The starting design is a 68-residue helical minibinder that lays its first two helices against shikimate dehydrogenase (NADP(+)) from Ferrimicrobium.

Target sequence: MSGEHTKPAIPLACVLGDPIAHSLSPLLHETGLAHSGLQGRYLAFQTGTTGLADTLRSLVTLGFRGCNLTAPLKVVARSMLQVEDPEVRRIGAVNTIVFSEGSLIGYNTDARGLLEALRTVVGFEPHGKRILILGSGGAARAAASAMTDAGAAEVYVNGRSRDRALELANGFDGAIQMCEKTDGLSVDLIINATTVGMKGGGAESETPIELTRLGACDVVYDMVYRPTLTPLLQSAQRLGVSGFGGRSMLAAQARFAFEHFFNALPSLDVFLEALDQDDAGIA

Starting binder: MLLERYLEQVKKVDSPPLMKIALAVFKVLAEMDLSEEEREELKKIIKKLMEKFGVENPEEKVEKIFSS

Predicted starting complex, target first:
């Protein structure tokens, strides 16, 4: 057995987090690989914050192309990067690490994924629009980054924690305004960037806002993707307001991470169809 | 050969958490369209890794991986 007969290593990537068993990232990336005719594989490893450094070293040692990060790793992982894309700094979180010659290069595909979902699935262009973001965590910062980059005219943030909402707003050099009182506010788009309405999240039958108390609202985008019809989206439906769930952003962020790992960019529909098949139990 | 690259990487496996990731990679490789020779090589690599970390009944566990 000599080294002269080696086949090329297959490209490998994975998702890390704790818990990880219900991540849809393997389904999305494996679907992208199959449609691209690539022999790569995408795995999942349960990883907490204390195990992260050892896991990243292991992935580099075993020749992985990179990994995605989910809770609780997105913030702490920043301290382990050699290079971080400006979007990582702006959002304050990393969801994608590429390994290049042993160096860890961090990206965040959530903001870009949100813009893709809004423009191609919702048919909404944020430039010149009024936006209300609900929440003050990493998802809200990704939404704020996306809306600012798109040139939204007014971006408001509202959250249960006044201090966190102020902290978010202060991080965007005056482009984002904290809005404590939403009664009568008219906006073009509302983005739910909280976990309110999420299955298993402790508030799964609640809405993050009472839509009837707003002025005009054209579109609701709920970043929650499980269930596909959240209480917020049900409320939008009853009021005749266009509502969209977070599956399009989930697909779009994975699509851009896939490009980082595998140097191919299948259409968004490939990833959306994988999610549809999962819902039907076919995947 | 693909397995030669992974054999060299097995030498660097030095902890139970790293062993878990290496075994997951090798299970992926076991699902590939392997020749009979490649399959037997992979069984030996997985068995050696399991023995290195004191996994009980490594031969039986290796055979279960390949019996699907």
């Amino acid at each position: 057995m000599s080294g002269e007969h080696t086949k090329p290593a297959i490209p490998l990537a994975c998702v890390l987090g704790d818990p990880i068993a219900h991540s849809l990232s393997p389904l999305l990336h494996e679907t992208g690989l199959a449609h691209s005719g690539l022999q790569g594989r995408y795995l999942a490893f349960q990883t907490g914050t204390t195990g992260l450094a050892d896991t990243l070293r292991s992935l580099v040692t075993l020749g992985f192309r990179g990994c995605n990060l989910t809770a609780p790793l997105k913030v702490v992982a920043r301290s382990m990067l050699q290079v971080e894309d400006p979007e990582v700094r702006r959002i304050g979180a990393v969801n994608t690490i590429v390994f290049s010659e042993g160096s860890l290069i961090g990206y965040n595909t959530d903001a870009r994924g949100l813009l893709e979902a809004l423009r191609t699935v919702v048919g909404f262009e944020p430039h010149g629009k009024r936006i209300l973001i609900l929440g003050s965590g990493g998802a809200a910062r990704a939404a704020a980054s996306a809306m600012t980059d798109a040139g939204a005219a007014e971006v408001y943030v509202n959250g249960r924690s006044r201090d966190r909402a102020l902290e978010l707003a202060n991080g965007f050099d005056g482009a984002i305004q904290m809005c404590e009182k939403t009664d009568g506010l008219s906006v073009d788009l509302i983005i739910n960037a909280t976990t309110v309405g999420m299955k298993g999240g402790g508030a799964e039958s609640e809405t993050p806002i009472e839509l009837t108390r707003l002025g005009a609202c054209d579109v609701v985008y709920d970043m929650v993707y499980r269930p596909t019809l959240t209480p917020l989206l049900q409320s939008a439906q009853r009021l005749g307001v266009s509502g969209f769930g977070g599956r399009s952003m989930l697909a779009a962020q994975a699509r851009f991470a896939f490009e980082h790992f595998f140097n191919a960019l299948p259409s968004l529909d490939v990833f959306l169809e994988a999610l549809d098949q999962d819902d039907a139990g076919i995947a | 050969m693909l397995l030669e690259r992974y054999l060299e990487q097995v030498k660097k496996v030095d902890s139970p958490p790293l062993m878990k990731i290496a075994l997951a990679v090798f299970k992926v490789l076991a699902e590939m369209d392997l020749s009979e020779e490649e399959r037997e090589e992979l069984k030996k690599i997985i068995k050696k890794l399991m023995e290195k970390f004191g996994v009980e009944n490594p031969e039986e566990k290796v055979e279960k991986i390949f019996s699907s």

Helix 2 supplies most of the interface, with binder L18, I21, A22, A24, V25 and V28 covering a largely hydrophobic patch around target L12, L43, F45, L62 and F64. On helix 1, binder L2 meets target A9 and binder Q9 meets target T61. Binder E31 and E38 form salt bridges with target R41 and K7, respectively. All structures and outcomes here come from a prediction model, not from experiment. Each step mutates the incumbent, the best binder so far, and is judged against it.

## Step 1: V28I

Binder V28, on helix 2, rests against target R41 and L43. Lengthening it to isoleucine is predicted to be neutral, so the starting design stays. The extra methyl group finds the same partners. Elsewhere, binder R5 reaches target A9, while the binder's contacts from I21 to target T55 and from E38 to target K7 lapse.

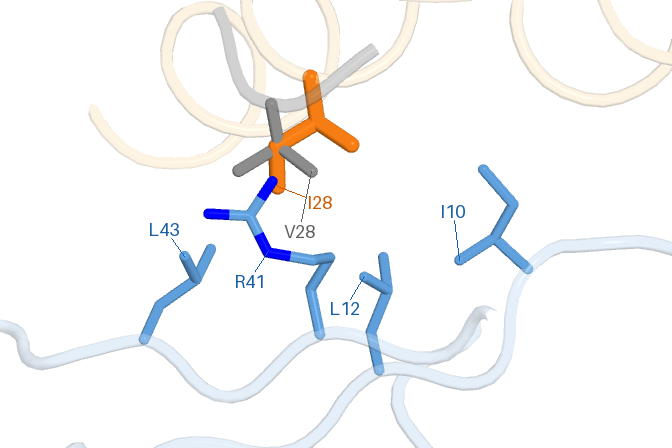
V28I near target I10, L12, R41 and L43, with the old side chain gray, the new one orange and target residues blue. Only one of the repeated predictions is pictured each time, with dashes for its possible hydrogen bonds; the discussion ignores those that don't recur across predictions.

## Step 2: E4R and Y6F

On helix 1, binder E4 has no lasting partner, and Y6 only grazes target L12 and L62. Predicted affinity decreases with the pair, which is dropped. Neither new side chain engages the target, and the charge reversal cannot be separated from the loss of the hydroxyl.

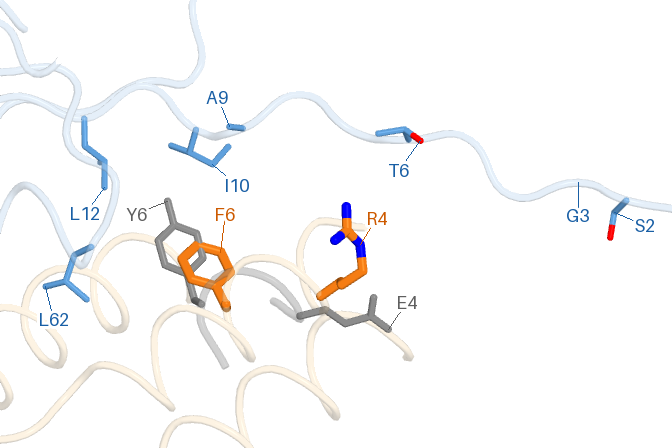
Y6F and E4R, with target residues including A9, I10, L12 and L62.

## Step 3: M1H and E31W

Binder M1 lies against target H5 and shares a backbone hydrogen bond with it, while binder E31 pairs with target R41. By the model, this variant is less likely to bind, and it is set aside. Both positions lose their partners, and binder V28 leaves target L43. A loosened N-terminus or a poorly accommodated tryptophan could be responsible.

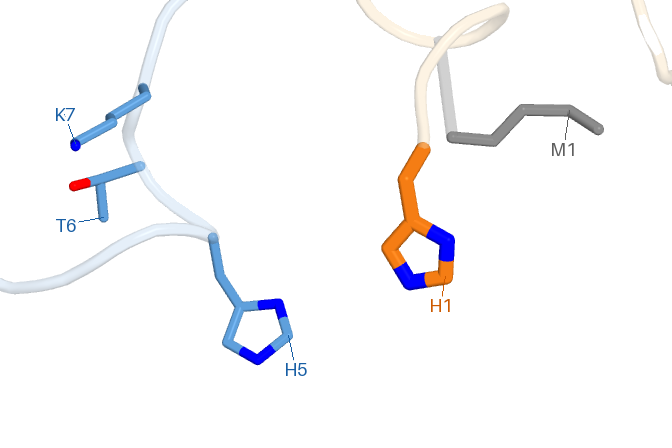
M1H beside target H5, T6 and K7.

## Step 4: S68R

The binder's C-terminal serine sits clear of the interface. Arginine leaves predicted affinity about the same and is not kept. It too finds no partner, which probably explains the indifference, although binder R5 and L18 pick up target A9 and T61, respectively.

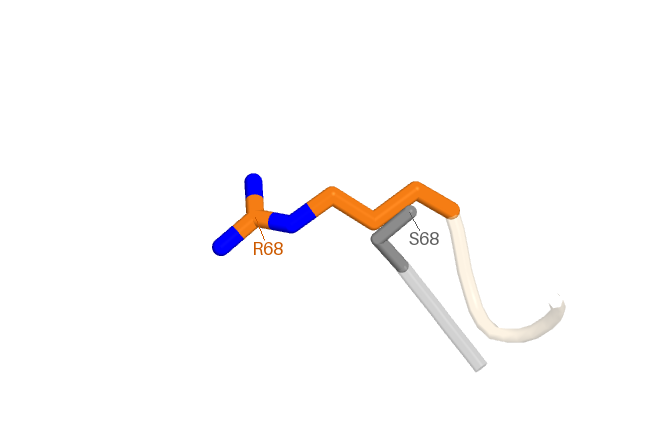
S68R, with no target residue near enough to draw.

## Step 5: Y6H and A24L

Binder Y6 brushes target L12 and L62, and binder A24, on helix 2, sits against target F45. Together the mutations are predicted to be deleterious, and the incumbent stands. The model cannot place this binder reliably, so there are no contacts to interpret. Leucine may crowd the target's ring, but the more polar histidine could equally be at fault.

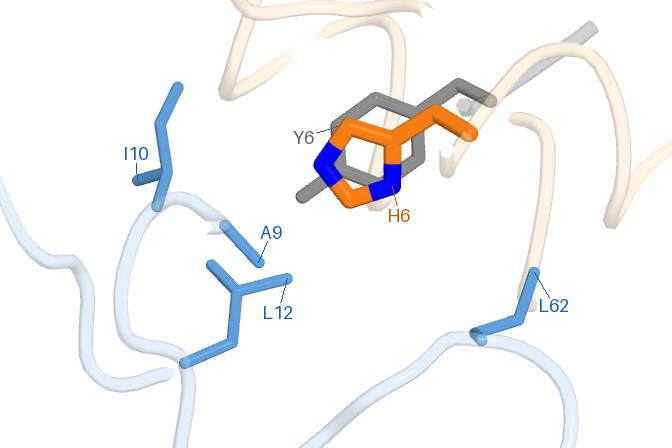
Y6H with target A9, I10, L12 and L62.

## Step 6: M19F and V28I

On helix 2, binder M19 makes no persistent contact, while V28 leans on target R41 and L43. Predicted affinity increases, and this variant becomes the incumbent.

Binder F19 stays off the target and I28 keeps the same neighbors. Binder P17 now meets target D54, and hydrogen bonds link the backbone of binder L18 to target S58 and binder K20 to the backbone of target Q46. The binder's E38 salt bridge is lost. Since V28I alone is neutral, M19F or the combination seems responsible, perhaps by adjusting how helix 2 sits.

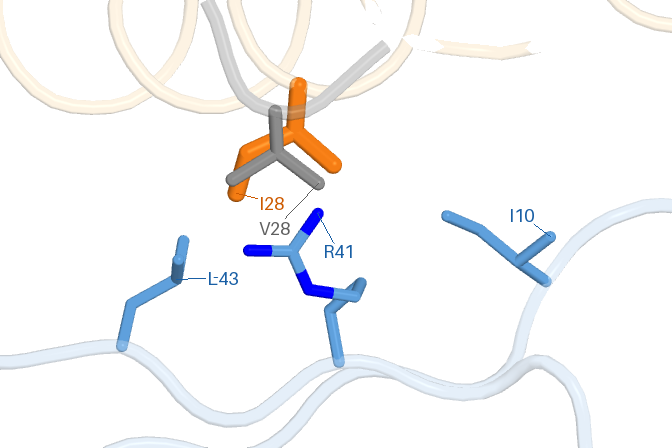
V28I among target I10, R41 and L43.

## Step 7: Q9F

Binder Q9, on helix 1, touches target T61. Phenylalanine here is predicted to boost binding and is carried forward. The ring spreads over target S58, T61 and L62, and the binder shifts, giving up the contacts of its P17 and L18 with target D54 and S58. Burying a broad nonpolar face against the end of this target helix plausibly outweighs those losses.

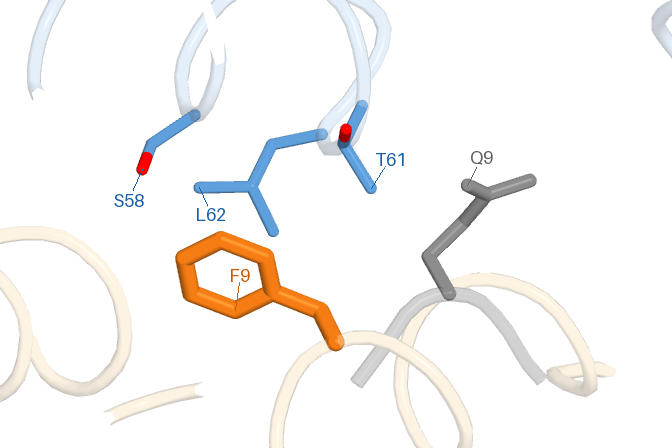
Q9F against target S58, T61 and L62.

## Step 8: Y6F and K20R

In the incumbent, binder Y6 now rests on target L62, and binder K20 has no stable partner. Predicted affinity increases sharply, and both mutations are kept.

Binder F6 still contacts target L62, while binder R20 only skims target F45. The pose moves again: binder R5 hydrogen-bonds to the backbone of target T61 and lies along target L62, and binder L2 trades target K7 for L12. Binder F9 releases target T61, and binder V25 releases target L12. Removing the hydroxyl may let helix 1 settle onto the nonpolar surface. Neither mutation is isolated, however, and Y6F belongs to a losing pair in step 2, so any benefit may depend on context.

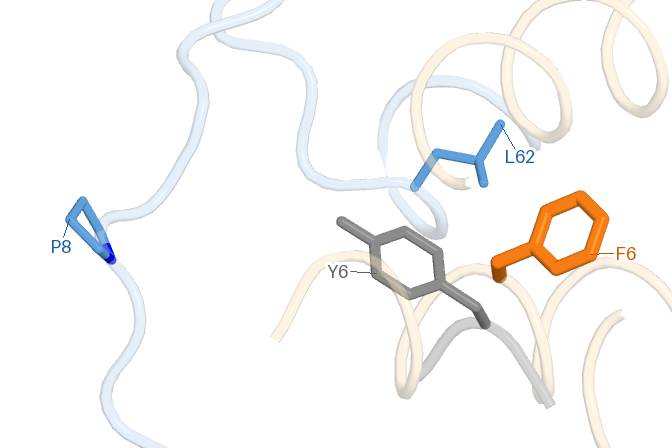
Y6F with target P8 and L62.

## Step 9: E31Q

Binder E31, at the end of helix 2, forms the salt bridge with target R41. Removing its charge makes little difference to predicted binding, and the incumbent is retained. Glutamine does not hold the arginine, suggesting that the bridge contributes little, as is common for ion pairs exposed to water.

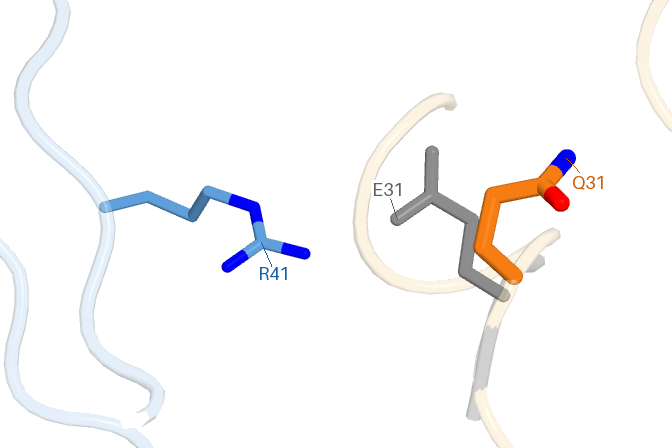
E31Q near target R41.

## Step 10: E31S and F53Y

Binder E31, the partner of target R41, now changes along with binder F53, a helix 3 residue outside the interface. The pair is predicted to be neutral and is not adopted. Neither replacement engages the target, which again suggests that the salt bridge is dispensable.

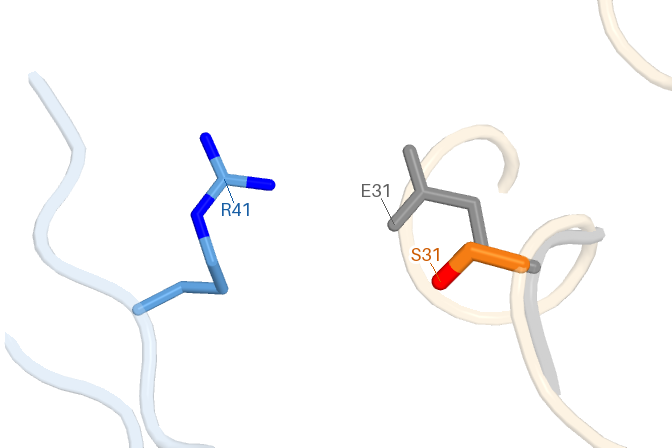
E31S near target R41.

## Step 11: L2Y and F9W

Binder L2 contacts target L12, and binder F9 covers target S58 and L62. Enlarging both is predicted to diminish binding, so neither is kept. Binder Y2 moves to target A9, while binder W9 adds target T61 and a hydrogen bond to target S58. Binder R5, however, loses its hold on target T61, L62 and G63. The larger rings may displace helix 1 at a cost the new contacts do not repay.

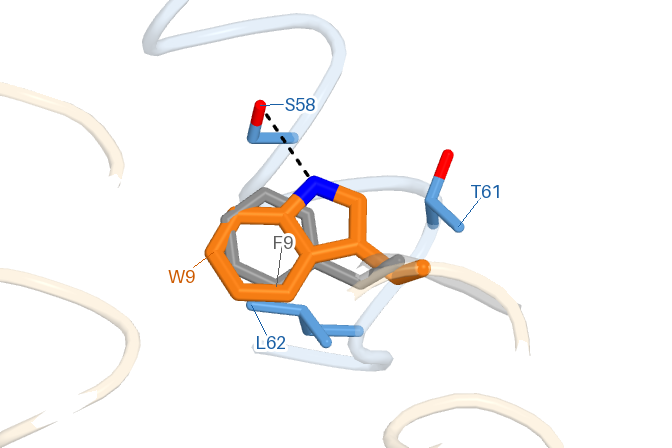
F9W against target S58, T61 and L62.

## Step 12: R20I

Binder R20 makes only glancing contact with target F45. With isoleucine the design is about as likely to bind, by the model, and arginine stays. The new side chain is just as peripheral. A positive charge appears unnecessary here, which hints that Y6F matters more in step 8.

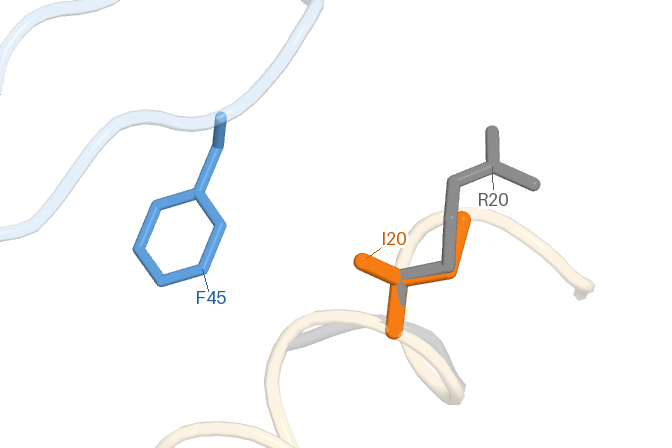
R20I beside target F45.

## Step 13: K12H and I28N

Binder K12, on helix 1, grazes target T61, and binder I28 lies across R41 and L43 on a target strand. Predicted affinity decreases steeply, and the pair is rejected. Binder H12 has no partner, and N28 hydrogen-bonds to target R41 but loses target L43. A polar amide on a hydrophobic surface is the likelier culprit, though K12H may contribute.

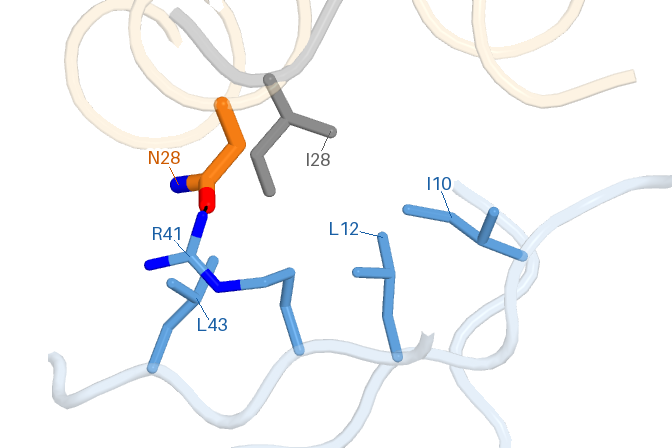
I28N among target I10, L12, R41 and L43.

## Step 14: R5Q and L18V

Binder R5 hydrogen-bonds to the backbone of target T61 and lies against target L62 and G63, while binder L18 lightly brushes target D54, T55 and S58. The model finds this variant less likely to bind, and the incumbent holds. Binder Q5 loses the hydrogen bond and only skims those residues, V18 stays marginal, and binder E8 and V25 lose target T61 and L62, respectively. Glutamine may lack arginine's reach, although a cost from valine, a poorer helix former, is also possible.

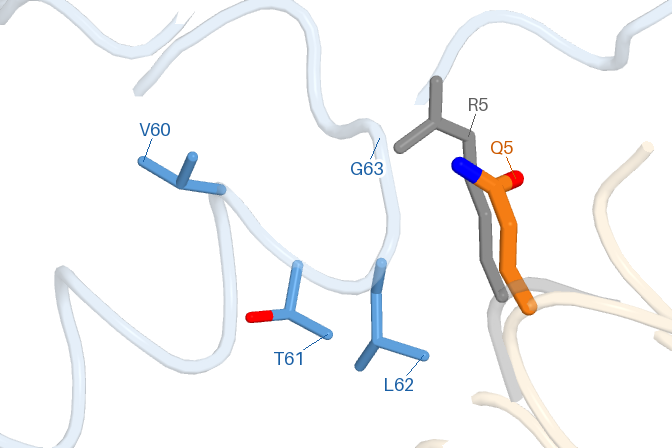
R5Q with target V60, T61, L62 and G63.

## Step 15: L18G and M32E

Binder L18 sits at the fringe of target D54, T55 and S58, and binder M32, in the loop after helix 2, touches target I10. The combination is predicted to be deleterious and is discarded. Glycine makes no contact, while glutamate still meets target I10. Glycine could destabilize helix 2, and a carboxylate is a poor match for isoleucine, so either might explain the decline.

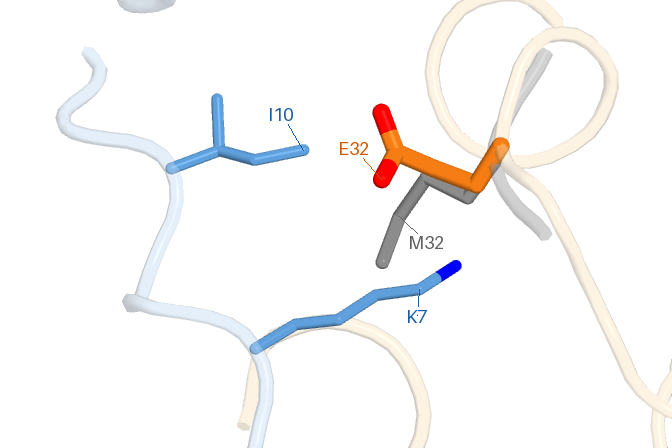
M32E near target K7 and I10.

## Step 16: F9L

Binder F9 rests on target S58 and L62. With leucine, predicted affinity decreases, so phenylalanine remains. Leucine reaches the same residues, and the contacts alone do not explain the loss. Presumably the flat ring covers this surface more fully.

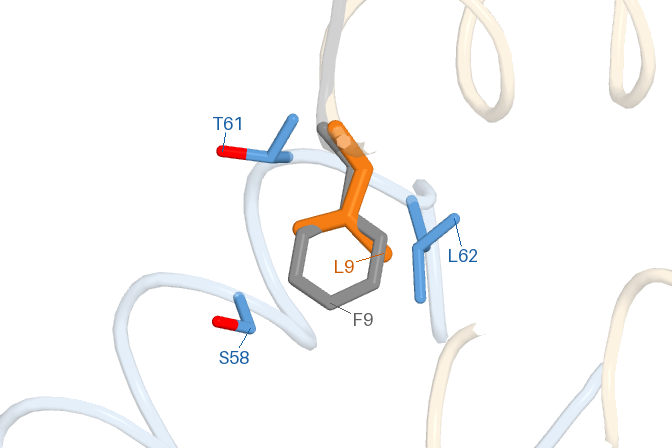
F9L against target S58, T61 and L62.

## Step 17: I21M

Binder I21, on helix 2, contacts target F45. Methionine is predicted to be neutral and is not taken up. It keeps that contact and extends to target T55, S58, L59 and L62. The cost of ordering a flexible side chain may cancel the wider reach.

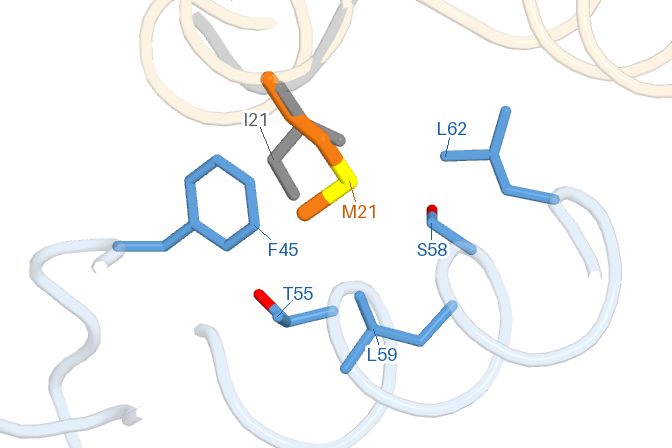
I21M among target F45, T55, S58, L59 and L62.

## What the target wants

The best design is the incumbent from step 8, carrying Y6F, Q9F, M19F, K20R and V28I. Its predicted binding is far better than the starting design's, and its interface is modelled with confidence.

Final binder: MLLERFLEFVKKVDSPPLFRIALAVFKILAEMDLSEEEREELKKIIKKLMEKFGVENPEEKVEKIFSS

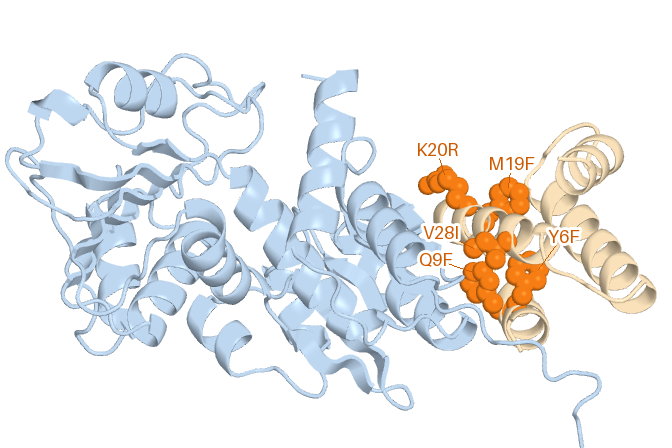
The final complex, with the target pale blue, the binder pale orange and side chains that differ from the start as orange spheres.

The predictions favor a binder whose helix 1 gathers around target L62. The clearest preference is phenylalanine at binder position 9, which outperforms both glutamine and leucine in single mutations. Paired mutations also support phenylalanine at 6 in this pose, arginine at 5 to reach the backbone of target T61, and leucine at 2 against target L12.

Along helix 2 and the following loop, the favored face is nonpolar: isoleucine or methionine at 21 and alanine at 24 against target F45, valine at 25 against target L62 and F64, isoleucine or valine at 28 over target R41 and L43, and methionine at 32 beside target I10. Binder positions 20, 31 and 68 tolerate some change.

The predictions argue against bulkier rings at 2 and 9, leucine at 24, a polar residue at 28, a charge at 32 and glycine at 18, though each warning comes from a paired change. Overall, they favor well-fitted hydrophobic packing over simply adding contacts or hydrogen bonds.